# Designing a minibinder for a YqcC-like protein

The target is a YqcC-like domain-containing protein from Armatimonadota, and the sequence used may be just one domain of it. Its binding site combines helices and loops, with aromatic, aliphatic and charged side chains.

Target sequence: MNKSEQLRQAFENIVNEMKTCGAWDAPAPAPEAYENMGAFGMKTMALEQWLKYVFVPAVQECVDGKRPWPPTSSVGAHAIREFDGANDRAELVSRLCEFDHLFRG

Starting binder, a helical design of 92 residues: SRIERLLEEFESAAAELAELIELDDDDEAEEILFFLTMNAYKVVDRYEDAKEAADEESLEAFRRVRAAALESLAEMIDELRRNIRALRRRLQ

Co-folded model of the target and the binder:
């Protein structure tokens, strides 16, 4: 399986796990949540919201060939810290880390 | 357009930071680069959607989205450049 197919599969596994564990039920953020996205340390939405409404659409465009892949991925590394102690997110964290690992090639 | 110019500046700064991270692993800088890149994609997408949908009744909403996009991209570029300077100091 080539890298593009591996990335597509890892992305699908993330979406499937979000649906399984309930993260896909995240409500859309209020419009104001998007007005302060410039500072990394300013989080205006929960990680589940960010995953569904920012990460998934962006990666879908990368998978579709409409947008260049980012040079790196740290969504798994971040999820480890953000979901620390949340057992119902453990499989989601694993799928996100598998995605990150594909950028180390 | 001004959004396109800022996006080009963002991409240039992001590429420079990525090169520096390869020279000296820095998990915080790498995370900053990743999240700012994803957020920049969303900022541009929201701007483009609002621009395409703009009409007489939605013009003020479009202007608000455009202003937020310009400000967010400028802040992201500044954050990337701060990280570039910090890594360059560590590597010298």
């Amino acid at each position: 399986m080539n890298k593009s197919e591996q990335l597509r599969q890892a992305f699908e596994n993330i979406v499937n796990e979000m649906k399984t564990c309930g993260a896909w039920d995240a409500p859309a953020p209020a419009p104001e949540a998007y007005e302060n996205m410039g500072a990394f340390g300013m989080k205006t939405m929960a990680l589940e919201q960010w995953l569904k409404y920012v990460f998934v659409p962006a990666v879908q465009e990368c998978v579709d060939g409409k947008r260049p892949w980012p040079p790196t991925s740290s969504v798994g590394a971040h999820a480890i810290r953000e979901f620390d102690g949340a057992n119902d997110r453990a499989e989601l964290v694993s799928r996100l880390c598998e995605f990150d690992h594909l950028f180390r090639g | 357009s001004r959004i396109e110019r800022l996006l080009e500046e963002f991409e240039s700064a992001a590429a420079e930071l990525a090169e520096l991270i390869e020279l000296d692993d820095d998990d915080e800088a790498e995370e900053i680069l990743f999240f700012l890149t994803m957020n920049a994609y969303k900022v541009v997408d929201r701007y483009e959607d609002a621009k395409e949908a703009a009409d007489e009744e939605s013009l003020e909403a479009f202007r608000r989205v455009r202003a937020a996009a310009l400000e967010s991209l400028a802040e992201m570029i500044d954050e990337l450049r701060r990280n570039i300077r910090a890594l360059r100091r560590r590597l010298q």

The binder meets the site mainly through its second helix, with some help from the third. All structures and outcomes here are computed predictions, and real binding may differ. Each variant is compared with the parent sequence, meaning the best design so far, and every swap is in the binder.

## E30A/E31A/N39M/Y41F

Binder Glu30 rests on target Thr72, while Glu31 hydrogen-bonds to target His78 and forms a salt bridge with Arg81. Binder Asn39 hydrogen-bonds to the target's Trp50 and Met37 backbone, and Tyr41 to its Pro68 backbone. What happens when all four lose their polar groups?

The variant ranks far lower. Met39 packs on target Met37, Trp50 and Val54, but those hydrogen bonds and the salt bridge are gone. Nonpolar contact apparently cannot replace them, though no single swap can be blamed.

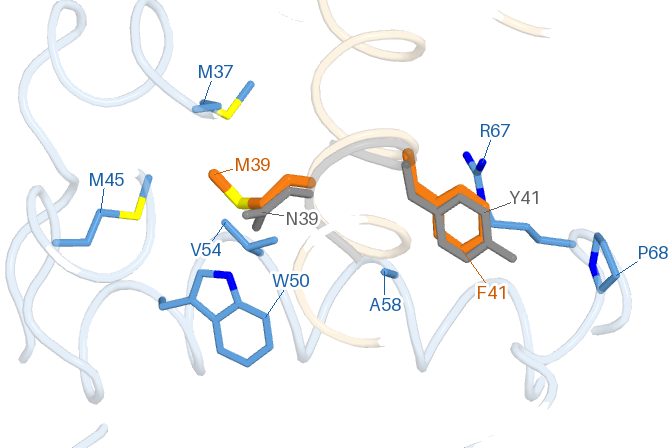
N39M/Y41F near target Met37, Trp50, Arg67 and Pro68, with old side chains gray, new ones orange and target residues blue. Here and below, any dashes link polar atoms that lie close in one sampled model; a bond that most other predictions lack is treated as absent in the text.

## F35R/M38Q

Binder Phe35 lies against target Phe40, Trp50 and His78, and binder Met38 against target Trp50 and Pro70. How do polar side chains fare here?

The modelled interface deteriorates sharply, and the binder has no reliable placement. Burying a charge and an amide against this largely aromatic surface is probably too costly.

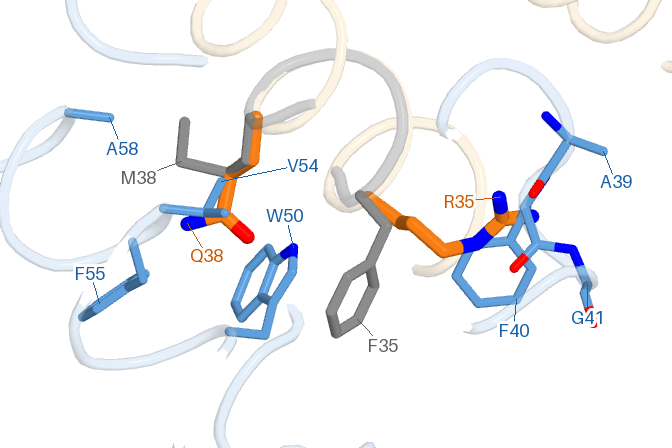
F35R/M38Q laid onto the parent's pose, near target Phe40, Trp50, Val54 and Phe55.

## N39A/R46F

Binder Asn39 bonds to the target's Trp50 and Met37 backbone, and binder Arg46 leans on target Tyr34. What do an alanine and an aromatic ring do in their places?

The predicted effect is strongly negative. Ala39 still touches target Met37 but has no side-chain group for hydrogen bonding, and Phe46 only grazes target Tyr34. Either loss could contribute.

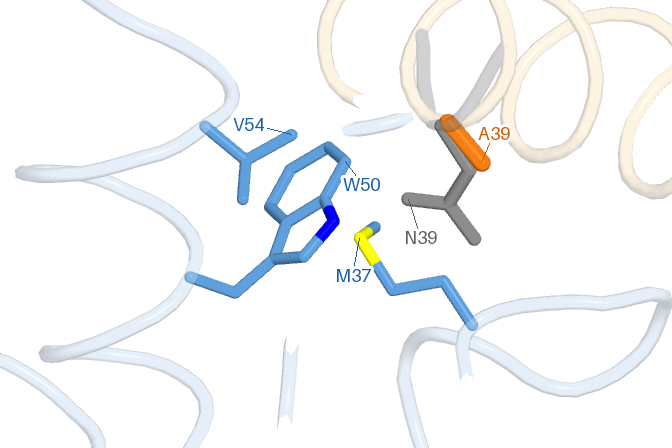
N39A beside target Met37, Trp50 and Val54.

## E31P/L36F/K42I/A68E

Binder Glu31 pairs with target Arg81, and Leu36 skims target Met37 and Gly38. Binder Lys42 lies along target Tyr34, Met37 and Val54 and bonds to the Tyr53 backbone, while binder Ala68 touches target Glu35. What follows from replacing all four?

The variant ranks much lower, with no dependable bound arrangement. Proline may distort the binder's main contact helix, and Glu68 would put a negative charge beside target Glu35.

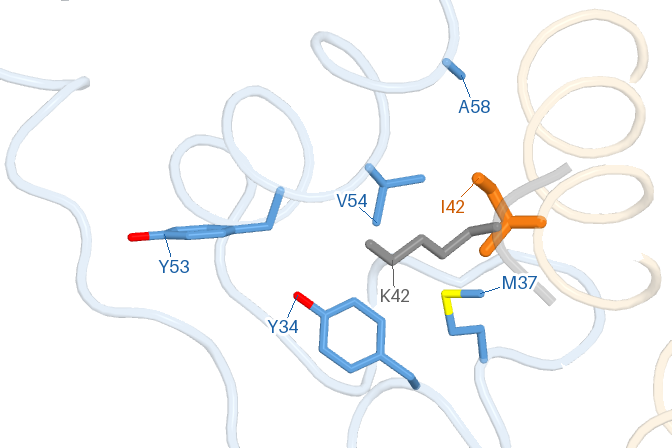
K42I among target Tyr34, Met37, Tyr53 and Val54.

## E31R/S72A

Binder Glu31 engages target His78 and Arg81, while binder Ser72 has only faint contact with target Glu35, Met37 and Gly38. How does a charge reversal fare alongside the loss of a hydroxyl?

These swaps are predicted to impair binding. Arg31 still packs on target Phe40 and Ser74, but now sits near the like charge of Arg81, and Ala72 makes no lasting contact. Repulsion in place of a salt bridge is a likely cause.

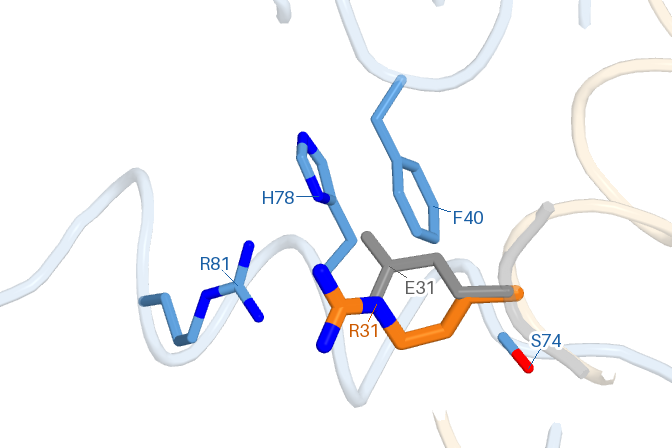
E31R near target Phe40, Ser74, His78 and Arg81.

## F34W/D45V/S72L/E75T

Binder Phe34 nestles among target Trp50, Phe55 and Ser73 to Val75, and binder Asp45 pairs with target Arg67 close to Glu61. Binder Ser72 and Glu75 lie by target Gly38. What comes of a larger ring and three less polar residues?

The predicted effect is severely negative, and the complex cannot be modelled with confidence. Tryptophan may be too large for the pocket, but the other swaps leave that uncertain.

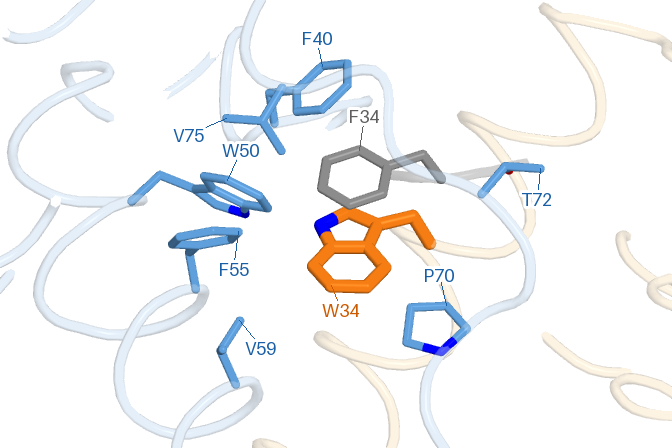
F34W among target Trp50, Phe55, Pro70 and Val75.

## K42F/S72N

Binder Lys42 runs across target Tyr34, Met37 and Val54 and bonds to the Tyr53 backbone, while binder Ser72 hardly reaches the target. What do a ring and an amide change?

The modelled interface improves, and this variant becomes the parent sequence. Phe42 covers the same hydrophobic patch without the backbone bond. Asn72 hydrogen-bonds to the backbone of target Tyr34, Met37 and Gly38. Its amide seems well suited to that exposed backbone, although the two swaps share the credit.

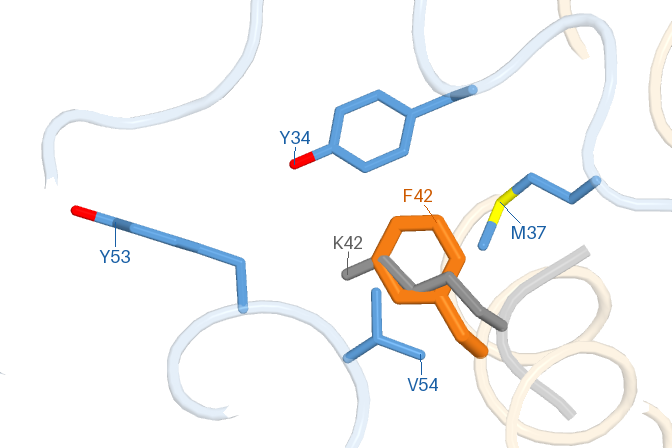
K42F against target Tyr34, Met37, Tyr53 and Val54.

## L36D/E75R

Binder Leu36 brushes target Met37, Gly38 and Phe40, and binder Glu75 rests on target Gly38. Does altering the charges along this loop matter?

The ranking is essentially unchanged, so the parent stays. Arg75 hydrogen-bonds to target Asn36 and Asp36 makes little contact, while binder Val43 and Met76 come away from target Met37. The gains and losses may cancel.

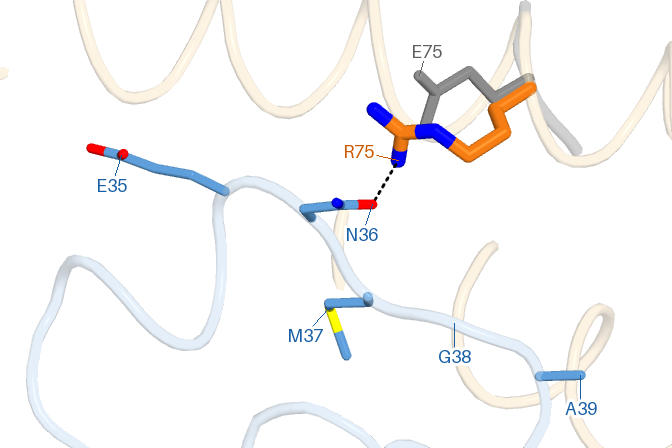
E75R beside the target stretch from Glu35 to Ala39.

## E30Q/E31N/I32V/L36M

Binder Glu30 touches target Thr72, and Glu31 bonds to target His78 and Arg81. Binder Ile32 packs on target Phe40, which Leu36 only grazes. What is the effect of four fairly conservative swaps?

The variant ranks lower. Asn31 hydrogen-bonds to target Ser74 but gives up His78 and Arg81. Gln30 and Val32 make only faint contact, and Met36 reaches target Ala39. The missing salt bridge again seems relevant, though binder Asn39 also loses its bond to target Met37.

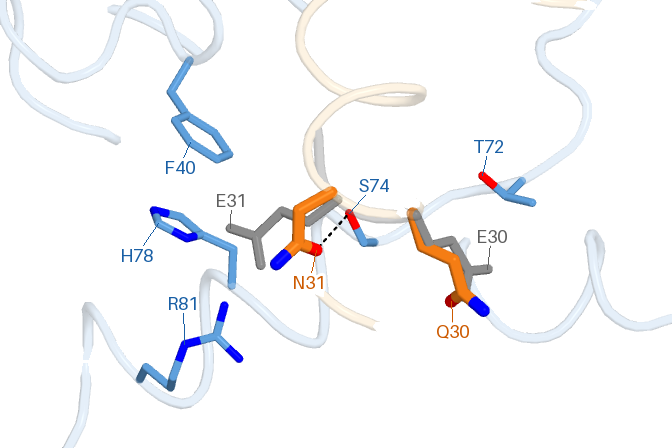
E30Q/E31N near target Thr72, Ser74, His78 and Arg81.

## M38I/D45S/E71R/E75D

In this parent, binder Met38 touches target Trp50, Phe55, Ala58 and Pro70, and binder Asp45 pairs with target Lys66 while lying close to Glu61. Binder Glu71 has no stable partner, and Glu75 rests on target Gly38. How does this set fare?

It is predicted to improve binding, and all four swaps are carried forward. Ile38 packs on target Trp50, Val54 and Phe55, and Ser45 hydrogen-bonds to target Glu61. Asp75 stays on target Gly38, and Arg71 only approaches target Glu35. A compact hydrophobic fit and relief of repulsion from Glu61 are both plausible reasons.

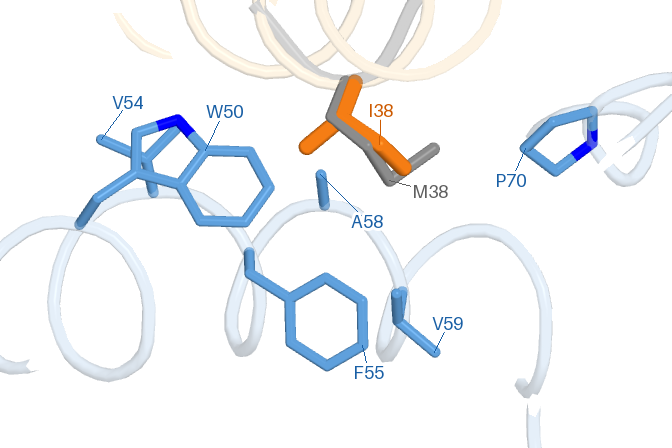
M38I among target Trp50, Val54, Phe55 and Ala58.

## L7W/F35Y/L36Y/N39F

Binder Leu7 skims target Arg67, Phe35 packs on target Met42, Trp50 and His78, and Leu36 touches target Gly38. Binder Asn39 bonds to target Met37 and Trp50. What does more aromatic bulk do?

The modelled interface deteriorates. Trp7 remains peripheral, and Tyr36 meets target Ala39. Tyr35 gains a hydrogen bond to target His78 as binder Glu31 loses its own. Phe39 cannot make the asparagine's bonds, which probably adds to the cost.

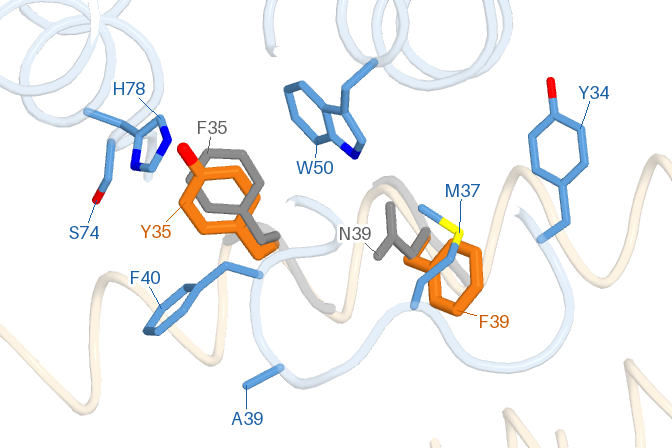
F35Y/N39F near target Met37, Phe40, Trp50 and His78.

## I38V/Y41K

Binder Ile38 sits against target Trp50, Val54 and Phe55. Binder Tyr41 packs on target Cys62, Arg67 and Pro68 and bonds to the Pro68 backbone. What happens with valine and lysine?

The variant ranks far below the parent. Val38 reaches only target Trp50, while Lys41 keeps the backbone bond but brings a positive charge beside target Arg67. An underfilled pocket, charge repulsion or both could be responsible.

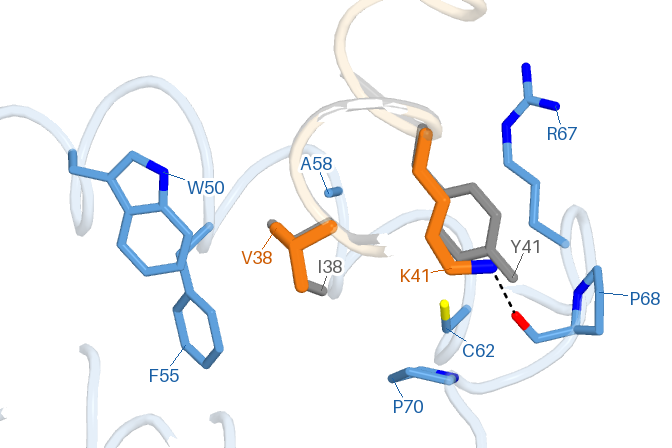
I38V/Y41K near target Trp50, Phe55, Arg67 and Pro68.

## L7Y/R71Y

Binder Leu7 and Arg71 are at the margins, just reaching target Arg67 and Glu35 respectively. What does tyrosine do at each?

The predicted effect is neutral, and neither swap is kept. Tyr7 stays marginal. Tyr71 hydrogen-bonds to target Asn36, but binder Glu30 loses its bond to target Thr72, so one edge may gain what another loses.

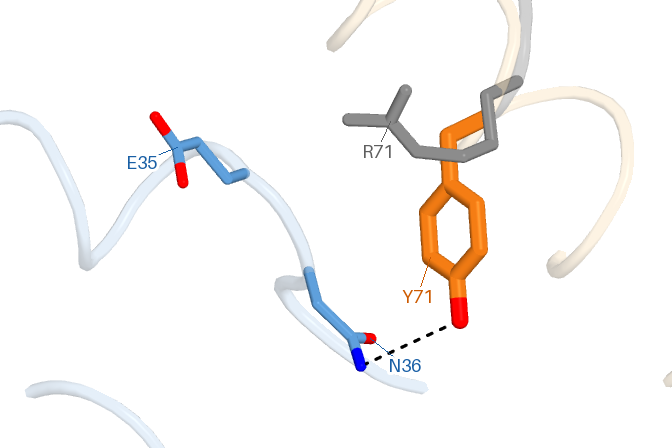
R71Y beside target Glu35 and Asn36.

## L36H/E48K

Binder Leu36 touches target Gly38, and binder Glu48 forms salt bridges with target Lys66 and Arg67, near Glu61. What follows from a histidine and a reversed charge?

The variant ranks about level with the parent, which is retained. His36 bonds to the target's Gly38 backbone and packs on Phe40, while Lys48 loses the salt bridges and faces target Arg67. Those bridges may be worth little, or the histidine may compensate.

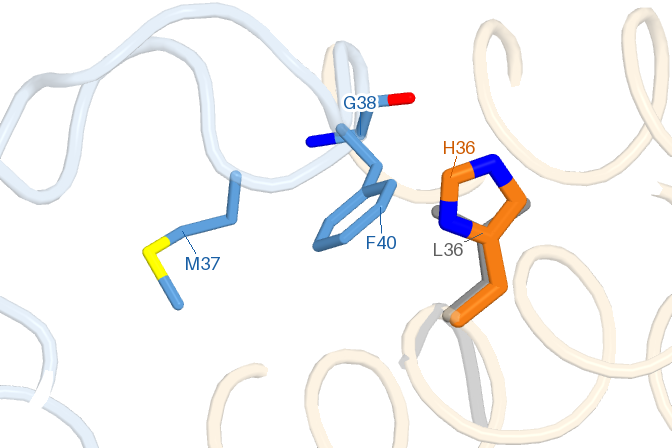
L36H near target Met37, Gly38 and Phe40.

## N39Y/V44E/R71L/E79R

Binder Asn39 bonds to target Met37 and Trp50. Binder Val44, Arg71 and Glu79 only brush target Arg67, Glu35 and Gly38 respectively. How do these four replacements fare?

They are predicted to impair binding greatly. Tyr39 bonds to target Trp50 and the Phe40 and Gly41 backbone, though not to Met37. Glu44 pairs with target Arg67, Arg79 touches target Ala39, and Leu71 has no regular contact. The added contacts do not explain the drop, but the tyrosine may fit the loop poorly.

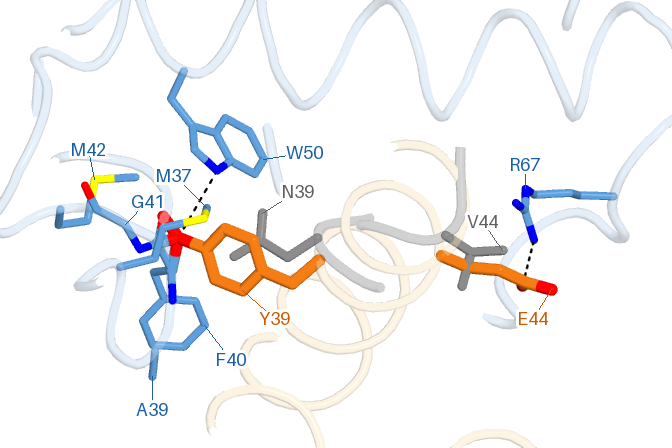
N39Y/V44E near target Met37, Phe40, Gly41, Trp50 and Arg67.

## F35V/Y41R

Binder Phe35 lies on target Met42, Trp50 and His78, and binder Tyr41 on target Cys62, Arg67 and Pro68. What do valine and arginine make of these sites?

The modelled interface deteriorates badly. Val35 touches only target Phe40, leaving the ring's former partners behind. Arg41 keeps the bond to the target's Pro68 backbone but lies against Arg67. Once more, lost packing and a nearby like charge are the probable causes.

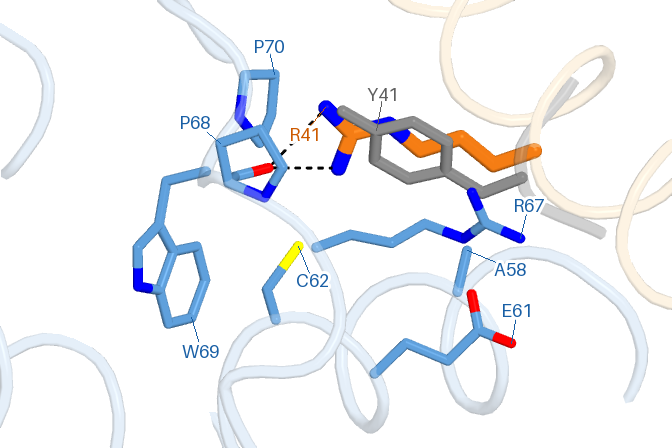
Y41R near target Glu61, Cys62, Arg67 and Pro68.

## Y41I/F42K

Binder Tyr41 packs by target Arg67 and bonds to the Pro68 backbone, while binder Phe42 covers target Tyr34, Met37 and Val54. What happens when both rings go?

The ranking hardly moves, and the parent stands. Ile41 packs on target Ala58 and Arg67 without the backbone bond. Lys42 covers the same patch as the ring and regains its bond to the target's Tyr53 backbone. Neither ring appears indispensable, at least in this combination.

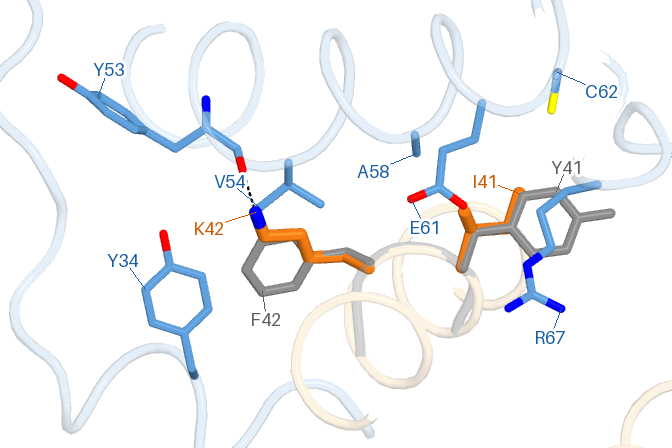
Y41I/F42K near target Tyr34, Tyr53, Val54, Ala58 and Arg67.

## What the target wants from a binder

The best design carries M38I/K42F/D45S/E71R/S72N/E75D. It ranks higher than the start, and its interface is predicted with confidence.

Final sequence: SRIERLLEEFESAAAELAELIELDDDDEAEEILFFLTINAYFVVSRYEDAKEAADEESLEAFRRVRAAALRNLADMIDELRRNIRALRRRLQ

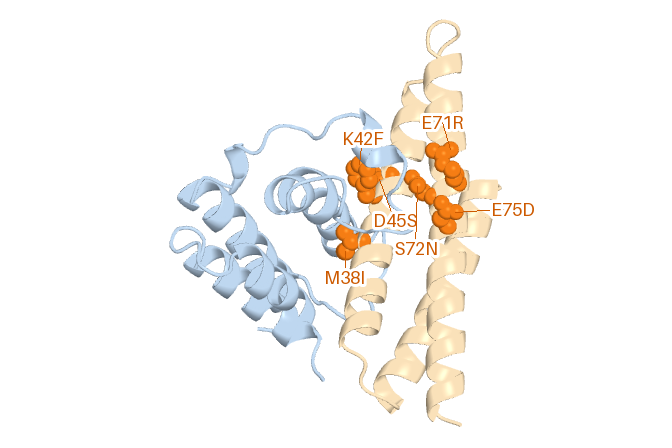
The final complex, with the target pale blue, the binder pale orange and side chains that differ from the start as orange spheres.

Because the swaps came in groups, the preferences at single positions are inferences. The predictions favor a hydrophobic core of binder Phe34, Phe35 and Ile38 around target Trp50 and Phe55. Beside it they favor specific polar partners: binder Glu31 for target His78 and Arg81, and binder Asn39 for the target's Trp50 and Met37 backbone. Every variant replacing Glu31 or Asn39 ranks lower.

The gains also point to binder Asn72 against the backbone around target Met37, and to a small neutral hydrogen-bonding residue, Ser45, facing target Glu61. Binder position 42 accepts phenylalanine or lysine across target Tyr34 and Val54. Position 41 accepts tyrosine or, together with Lys42, isoleucine. Binder positions 7, 36, 48, 71 and 75 appear more permissive.

The predictions argue against polar or undersized residues in the core, tryptophan at binder position 34, proline in the contact helix, and positive charge at binder positions 31 and 41, where target arginines lie close by.